# An antibody Fv against Helicobacter thioredoxin TrxA

The starting design was an antibody Fv that sat over the WCPDC active-site motif of TrxA, a putative thioredoxin from Helicobacter.

Target: MQNITEKEYGQVTKEGLVVVEFGASWCPDCVRIEPIMQALSKEYEGKVKFYKVNFDDAESLKETLNIRRIPTLLFFKNGVEVGERLIEPGNRLVIENAIKALF

Starting design: VH: EVQLQQSGAELVRPGALVKLSCKASGFSITDHFTHWVKQRPEQGLEWIGWIFPLTGATIYDPRFRGKASITADTSSNTAYLQLSSLTSEDAAVYYCATEVRTDNDIKYYWGQGTTLTVSA VL: DIQMTQSPSSLFASLGGKVTITCKASQDIYNDLAWFQHKPGKGPRLLIHYASKLAPGIPSRFSGSGSGRDYSFSISNLEPEDIATYYCLQSAGIYTFGGGTKLEIK

The predicted pose of the binder on its target:
């Protein structure tokens, strides 16, 4: 998964199917889902783009998006946030179902 | 029986390096967080850091960066705490703890503690 | 860094009485707070997690409450075995313990 800054967020979400994770390396729940996210990003390579934003380095963006808890996953289709955000998801099934809903 | 068995007491000289061990039995440490905690009588409990052995991810309290190094060996089901450049400030009891989730609950399994004495 | 301010630092109480210990976080921690009992010569013992949930095997005379930044821990019907030092631990960021509360029973 590619790490991005808050400055890159607008550009990377503009088109196609995109998943953005807000997280941090100190966050145990983020660390627990990292193997899941890495596997899913490989399985959907070429179909869905996966990005990670460091929560501590995105002060303006997290306030604008009202991101208060991590990990939080946002889903985009052609520049529009779609579906419900996943807040502190813990298992592959929940995360993959949200990805499949992009199609 | 679920158990964390820590290595025995250590007496070391200032400037030395020591490696403490924490062996788990009755469960695997691989997909659980193992923590290290320092206890000095006047200072209470101080959290040092954790390791998630499955990925090798570690995090340290800023006060222990450069002092502590946490590793794990999943094949021996053992976590380690290495302390470098020892001073009298490092003399303490060191505990390991593993967070293990069961059905609808969470448990912390604690080792018995390892006493580290630093003397010239 | 999330700072935990635990009060009081020490308490004296009577057998059968009730005590309350508080922890205040420097920011919201969303109930990611545990309470531990620590006696000399032993590892700490988990009493409460998620601010209010009793750990397995812990008597109901131990309780926890709170939200946001402000958390409380109480022991009712105090018994001699409750003589210990008690700590809160937050896990919403880099883990930090409160300063501890030493409980004496007269």
């Amino acid at each position: 998964m590619q790490n991005i800054t808050e400055k890159e967020y607008g550009q990377v979400t503009k088109e196609g199917l995109v998943v953005v994770e807000f997280g941090a390396s100190w966050c145990p729940d983020c660390v627990r889902i990292e193997p899941i996210m890495q596997a899913l990003s490989k399985e959907y390579e070429g179909k869905v783009k996966f990005y990670k934003v460091n929560f501590d380095d995105a002060e303006s963006l997290k306030e604008t998006l009202n991101i208060r808890r991590i990990p939080t996953l946002l889903f985009f289709k052609n520049g529009v946030e779609v579906g419900e955000r996943l807040i502190e998801p813990g298992n592959r099934l929940v995360i993959e179902n949200a990805i499949k809903a992009l199609f | 029986e679920v158990q964390l068995q820590q290595s025995g007491a250590e007496l070391v000289r200032p400037g030395a390096l020591v490696k403490l061990s924490c062996k788990a039995s009755g469960f695997s440490i691989t997909d659980h967080f193992t923590h290290w905690v320092k206890q000095r009588p006047e200072q209470g409990l101080e959290w040092i850091g954790w390791i998630f052995p499955l990925t090798g991810a570690t995090i340290y309290d800023p006060r222990f960066r450069g002092k502590a190094s946490i590793t794990a060996d999943t094949s021996s089901n053992t976590a380690y705490l290495q302390l470098s450049s020892l001073t009298s400030e490092d003399a303490a009891v060191y505990y390991c703890a593993t967070e293990v989730r069961t059905d609808n609950d969470i448990k912390y399994y604690w080792g018995q503690g390892t006493t580290l004495t630093v003397s010239a | 860094d999330i700072q935990m301010t635990q009060s009081p630092s020490s308490l004296f109480a009577s057998l059968g009485g009730k005590v309350t210990i508080t922890c205040k976080a420097s920011q919201d921690i969303y109930n990611d707070l545990a309470w531990f009992q620590h006696k000399p010569g032993k590892g700490p013992r988990l009493l409460i997690h998620y601010a209010s949930k009793l750990a397995p095997g812990i008597p109901s005379r131990f309780s926890g409450s709170g939200s946001g930044r402000d958390y409380s821990f109480s022991i009712s019907n105090l018994e001699p075995e409750d003589i210990a030092t008690y700590y809160c631990l937050q896990s919403a960021g880099i883990y930090t313990f409160g300063g501890g509360t030493k409980l004496e029973i007269k």

Antibody residues are marked heavy or light and numbered sequentially along each chain. The structures were predictions, and each change in binding was judged by computation, with no bench measurement.

Heavy F33 lay against target P28, V31 and R32. From CDR-H2, heavy W50 covered target W26 and V31, heavy F52 met V31 and R32, heavy T55 touched P35, and heavy I59 rested on S25 and W26. Heavy R101 stood near the like charge of target R32. Light Y95 leaned on target P28, and light Y30 on R69. Each design was made from the best one so far, the parent, and compared with it.

## The target helix and the residues around it

Heavy F33Y added a hydroxyl to the CDR-H1 ring that contacted target P28, V31 and R32. The design underperformed badly in silico and had no reliable docked structure. The ring probably occupied a snug site with little allowance for an added polar group.

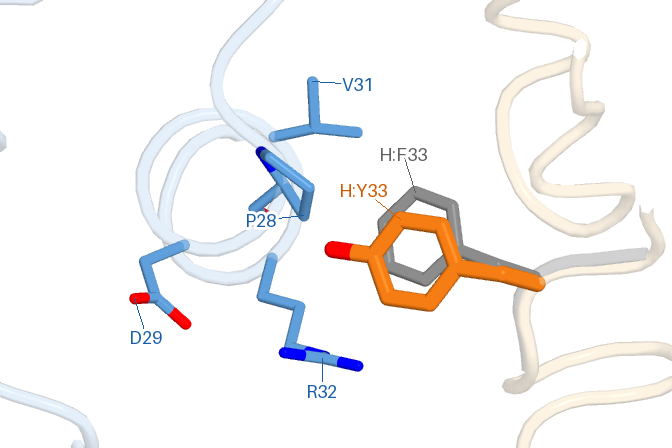
Heavy F33Y is laid onto the parent's pose, with the old side chain gray, the new one orange and target P28, D29, V31 and R32 blue. Here and below, any dashes link polar atoms that lie close in one sampled model; some don't hold up in repeat predictions, and the text doesn't count them.

Light Y30K + Y95I replaced the tyrosines lying on target R69 and P28, respectively. The pair was predicted to be harmless, with no gain, and the parent stayed. Light K30 only grazed target R68 and light I95 made no consistent contact, while heavy L54 settled against target P35. Neither tyrosine seemed indispensable, although opposing effects could have cancelled.

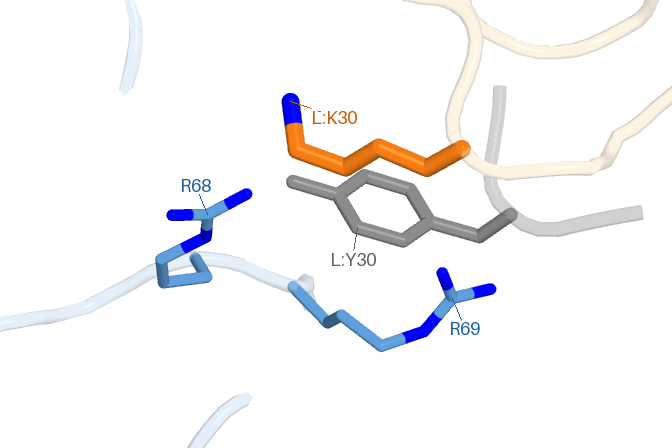
Light Y30K is shown with target R68 and R69.

Heavy Y108W enlarged a CDR-H3 aromatic that had no lasting contact with the target. This design outperformed the parent in silico and took its place. The tryptophan did not engage the target either, but heavy R101 now packed against target P28. The larger ring may have helped indirectly by supporting the loop.

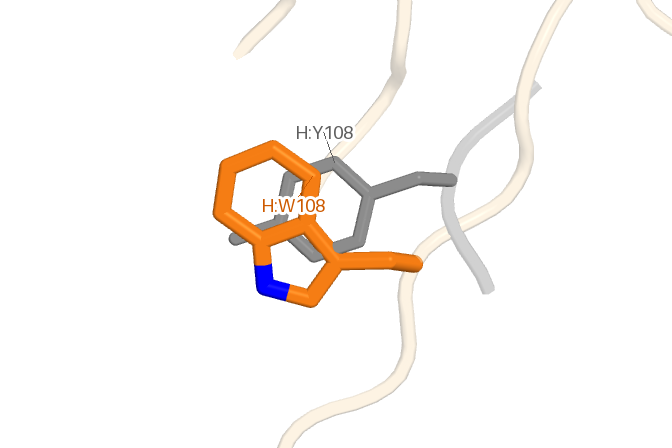
Heavy Y108W is shown, with no target residue near enough to draw.

Heavy T55W put a bulky indole in place of the small CDR-H2 residue touching target P35. It was predicted to be very harmful and was dropped. No dependable binding mode emerged, which suggested too little room for tryptophan against this part of the helix.

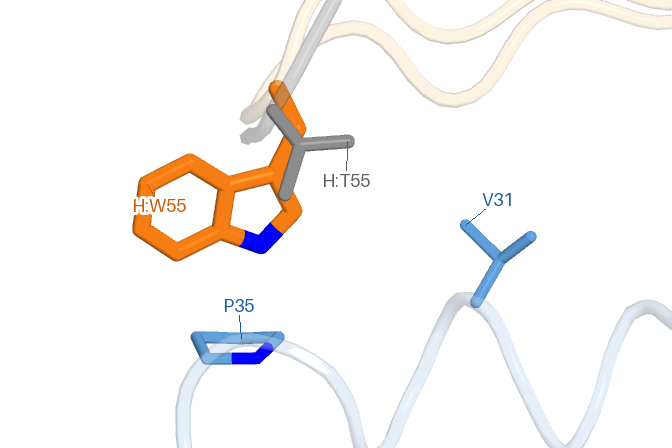
Heavy T55W is shown with target V31 and P35.

## CDR-H3 and target D29

Heavy R101K changed the arginine that by now packed on target P28 and D29 and formed a salt bridge with D29. The design ran level with the parent in silico, so arginine stayed. Lysine lost the packing and lay near the positive target R32, but kept the salt bridge. The charge appeared to matter more than the shape of the group carrying it.

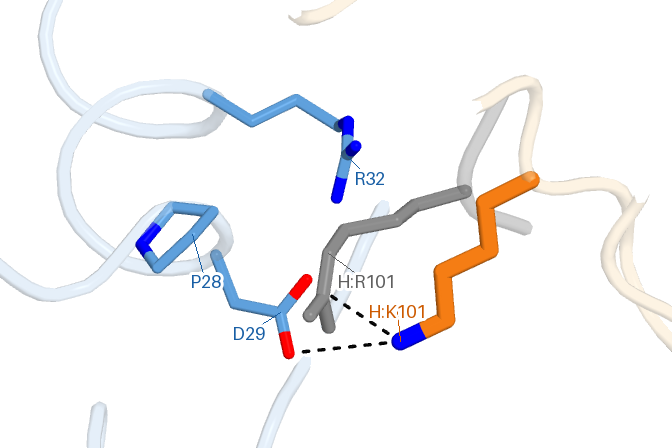
Heavy R101K is shown with target P28, D29 and R32.

Heavy R101N + light A92M made that same salt-bridging residue short and neutral, and enlarged a CDR-L3 alanine that brushed target W26. The combination underperformed severely in silico, and the complex could not be placed with confidence. Losing the partner for target D29 was a plausible cause, but methionine could also have crowded W26.

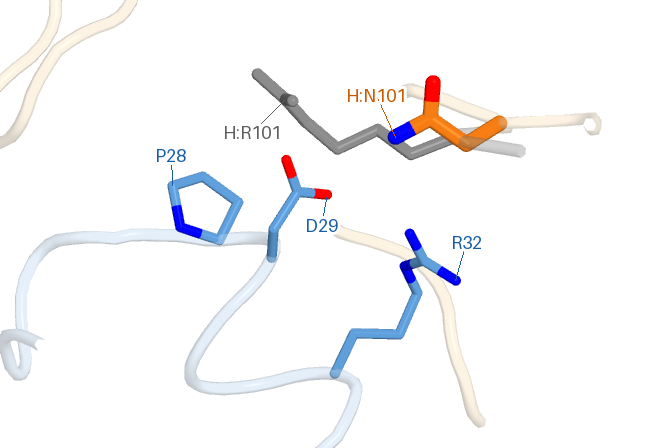
Heavy R101N is laid onto the parent's pose beside target P28, D29 and R32.

## CDR-H1 and the flanks of the interface

Heavy T34S removed a methyl group from the neighbor of heavy F33, at a position with no regular target contact. The mutation was predicted to be helpful and was carried forward. Serine made no such contact either, so the interface offered no explanation for the gain.

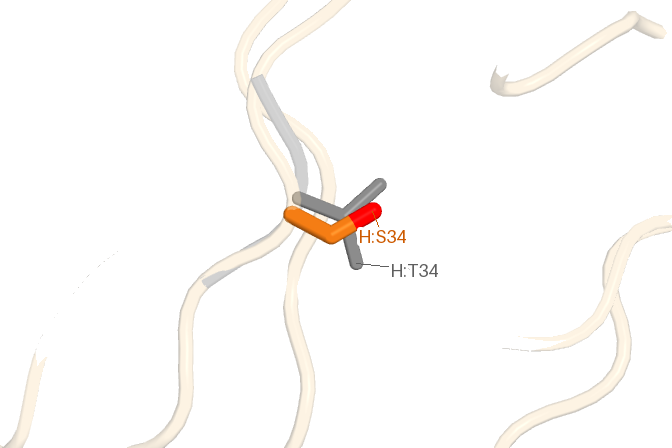
Heavy T34S is shown, with no target residue within drawing distance.

Light D32N neutralized a CDR-L1 aspartate that formed a salt bridge with target R69 while lying near the like charge of target E88. It underperformed in silico and was set aside. Asparagine lost steady contact with the target, and the backbone hydrogen bond from light Y30 to target R69 disappeared, though light Y50 gained a hydrogen bond to that arginine. The salt bridge was apparently worth more than any relief from repulsion.

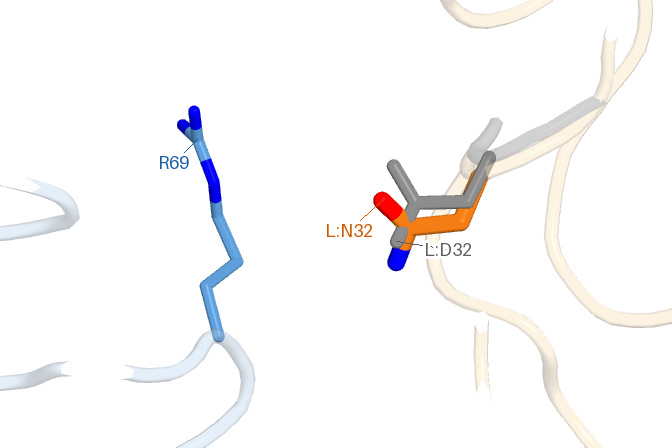
Light D32N is shown with target R69.

Heavy L54Y + light Y50N changed a leucine that skimmed target P35 and a CDR-L2 tyrosine stacked against target R69. Together they were predicted to be harmful, and the parent was retained. Heavy Y54 packed on target P35 and light Y30 on R69, but light N50 had no sustained contact. An aromatic face suits the flat end of an arginine, so its removal may have outweighed the new packing, although the two mutations could not be separated.

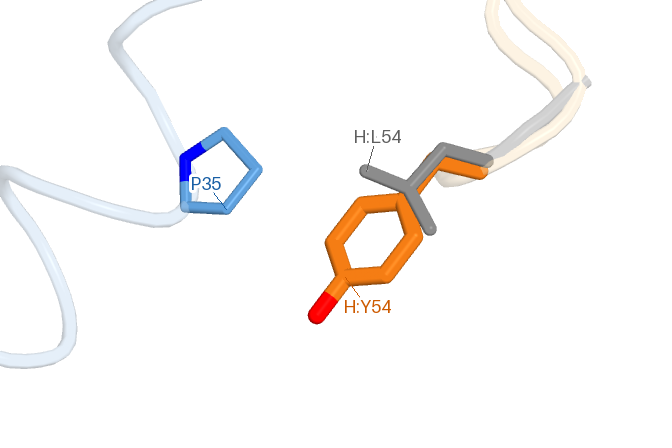
Heavy L54Y is shown with target P35.

## The R68–R69 loop and CDR-H3

Light Y30R replaced a tyrosine that in this parent lay against target R68 and made a backbone hydrogen bond to R69. The design outperformed in silico and became the parent. Arginine kept the bond to target R69 and added one to the backbone of R68. Positive charge alone was an unlikely explanation beside two target arginines, and lysine had brought no gain in its earlier pairing. More likely, arginine's reach and multiple hydrogen-bond donors suited the exposed backbone.

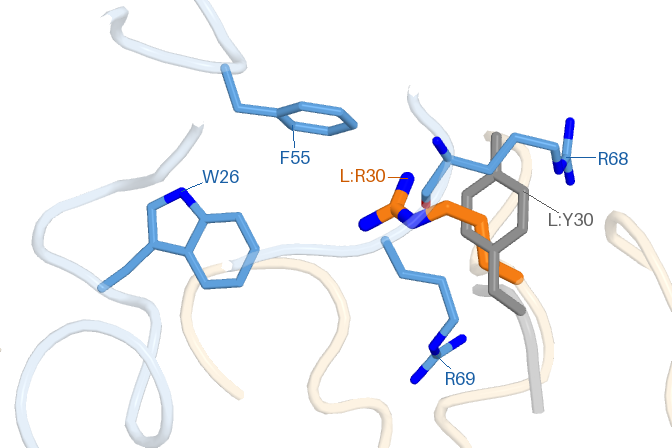
Light Y30R is shown with target W26, F55, R68 and R69.

Heavy N104G removed a CDR-H3 side chain that had no persistent contact with the target. It was predicted to be harmless but no improvement, and was not kept. Glycine also stayed clear of the target, consistent with a position that contributed little.

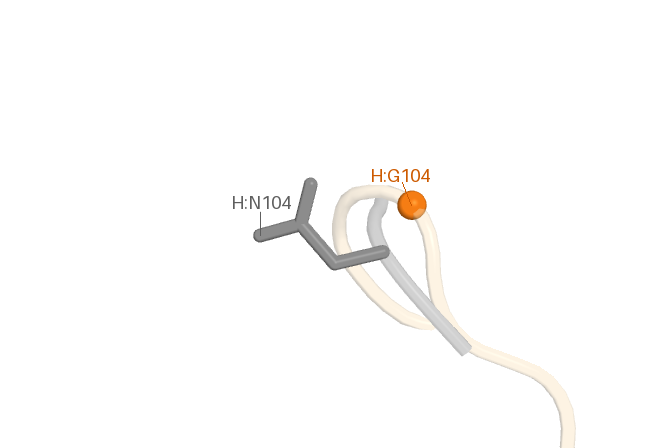
Heavy N104G is shown, with no target residue close enough to include.

Light Y50N + G93A again removed the ring on target R69, this time also adding a methyl to a CDR-L3 glycine at the edge of target W26. The design underperformed in silico, leaving the parent unchanged. Light N50 again failed to hold a contact, light A93 still only skimmed target W26, and light R30 now lay close to the like charge of target R69. Two setbacks sharing light Y50N pointed toward the tyrosine's value, though that mutation was never tested alone.

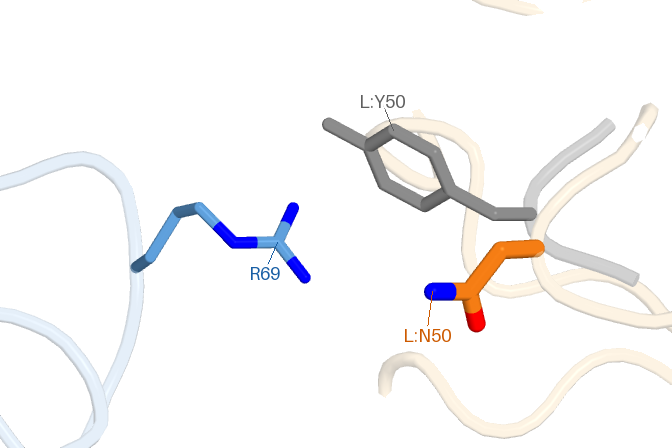
Light Y50N is shown with target R69.

## The surface around target W26 and P28

Heavy I59L + light Y95H altered the isoleucine on target S25 and W26 and the tyrosine on target P28. The result was a tie in silico, and the parent stood. Heavy L59 held target W26 but not S25, light H95 touched W26 and P28 only lightly, and heavy W50 lost the packing it had by then made on P28. This patch seemed to tolerate some loosening, as it had with light Y95I.

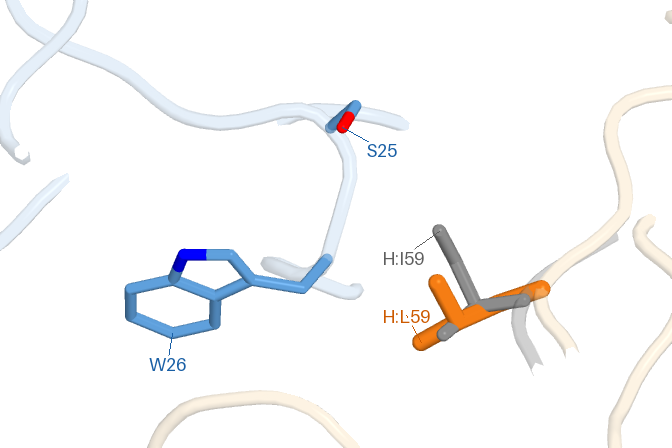
Heavy I59L is shown with target S25 and W26.

Heavy R101L substituted a hydrophobic side chain for the arginine that lay on target P28 and D29 and paired with the D29 carboxylate. On its own, this mutation was predicted to be very harmful, and it gave no trustworthy pose. Lysine had been tolerated while both neutral replacements came with large losses, so a positive partner for target D29 was the simplest explanation.

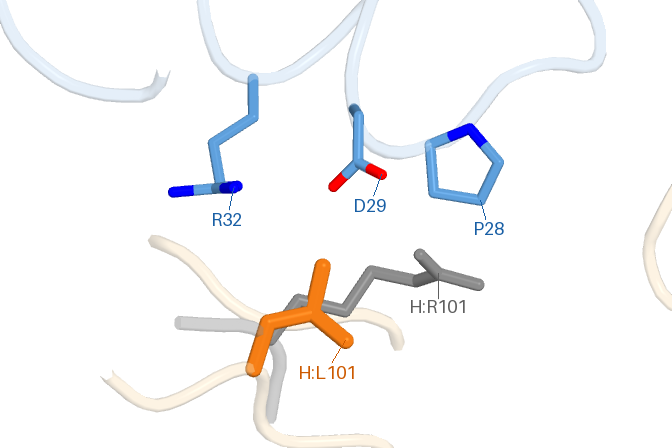
Heavy R101L is laid onto the parent's pose beside target P28, D29 and R32.

Heavy A57V + light A92G enlarged an alanine just within reach of target V31 and trimmed the one brushing target W26. The pair outperformed the parent in silico, and both were adopted. Heavy V57 packed on target V31, while light G92 remained marginal to W26. Light R30 gained packing on target F55, as heavy F33 lost target V31 and heavy I59 lost S25. Valine may have filled a hydrophobic gap, or glycine may have let the Fv settle differently; neither could be credited alone.

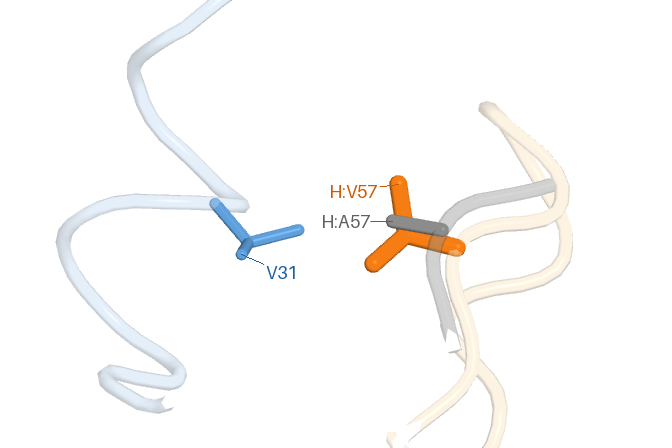
Heavy A57V is shown with target V31.

## CDR-H1 and CDR-L1

Heavy H32D + light N31D placed acids at two positions that had no stable target contact. The combination was predicted to be helpful and became the parent. Neither aspartate made a steady contact of its own. Longer-range attraction to target R32, R68 and R69 was a possible reason, but the contacts did not establish it.

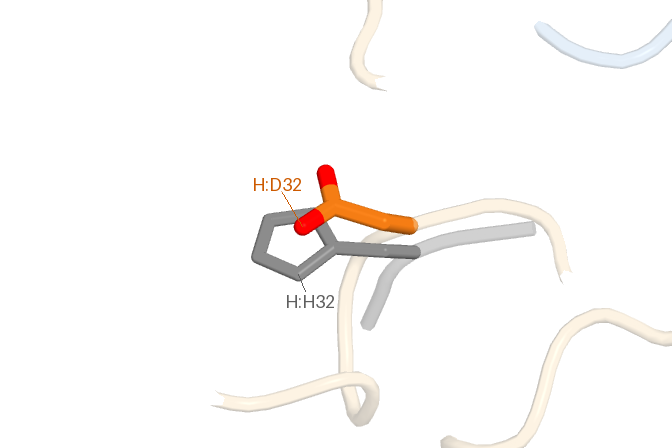
Heavy H32D is shown, with no target residue in range to be drawn.

Heavy F33H put a smaller, polar ring where phenylalanine rested on target P28 and R32. The design underperformed in silico and was not kept. Histidine preserved both contacts and hydrogen-bonded to the backbone of target P28, and light Y50 gained a hydrogen bond to target R69. However, backbone hydrogen bonds were lost between heavy R101 and target R32 and between light R30 and target R69. Taken with the tyrosine result, this suggested that the site preferred a nonpolar ring of phenylalanine's size.

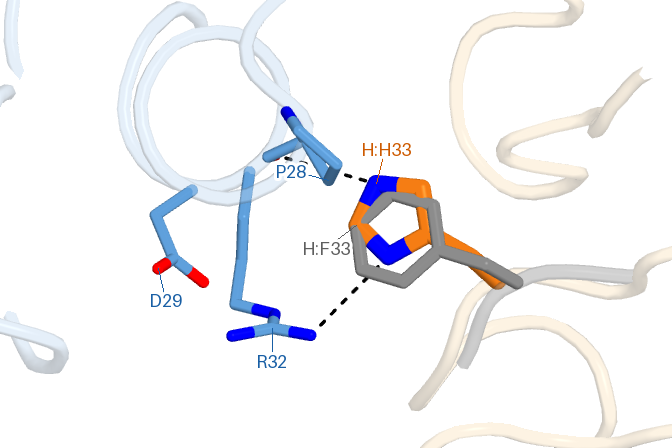
Heavy F33H is shown with target P28, D29 and R32.

## The whole interface

The best design carried heavy H32D + T34S + A57V + Y108W and light Y30R + N31D + A92G. It far outperformed the starting design in silico, and its interface was predicted with confidence.

Final design: VH: EVQLQQSGAELVRPGALVKLSCKASGFSITDDFSHWVKQRPEQGLEWIGWIFPLTGVTIYDPRFRGKASITADTSSNTAYLQLSSLTSEDAAVYYCATEVRTDNDIKWYWGQGTTLTVSA VL: DIQMTQSPSSLFASLGGKVTITCKASQDIRDDLAWFQHKPGKGPRLLIHYASKLAPGIPSRFSGSGSGRDYSFSISNLEPEDIATYYCLQSGGIYTFGGGTKLEIK

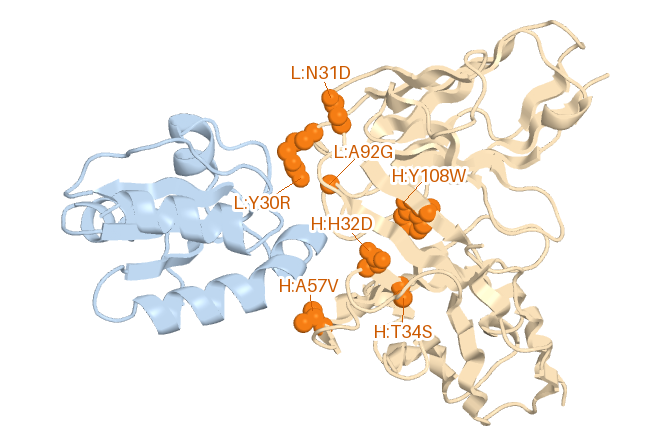
The final complex is shown with the target pale blue, the antibody pale orange and side chains that differ from the start as orange spheres.

On the target helix, the predictions favored a nonpolar surface with one well-placed positive charge. Heavy F33 covered target P28 and R32, and heavy W50, F52 and V57 gathered around target V31. Heavy 101 needed arginine or lysine opposite target D29, while heavy 55, against target P35, fared far better as threonine than as tryptophan. Heavy I59 on target W26 and light Y95 on P28 were more forgiving.

At the target's basic loop, the predictions favored acids and backbone hydrogen bonds. Light D32 paired with target R69 and light D28 with R68, although the latter was never varied. Light R30 bonded to the backbone of this loop and packed on target F55 and R68, and the ring of light Y50 lay against target R69. Away from direct contact, heavy W108, heavy S34 and the added pair of aspartates were also favored, for less certain reasons.

The changes to avoid, by these predictions, were a neutral residue at heavy 101 or light 32, a more polar ring at heavy 33, great bulk at heavy 55 and, probably, loss of the aromatic at light 50.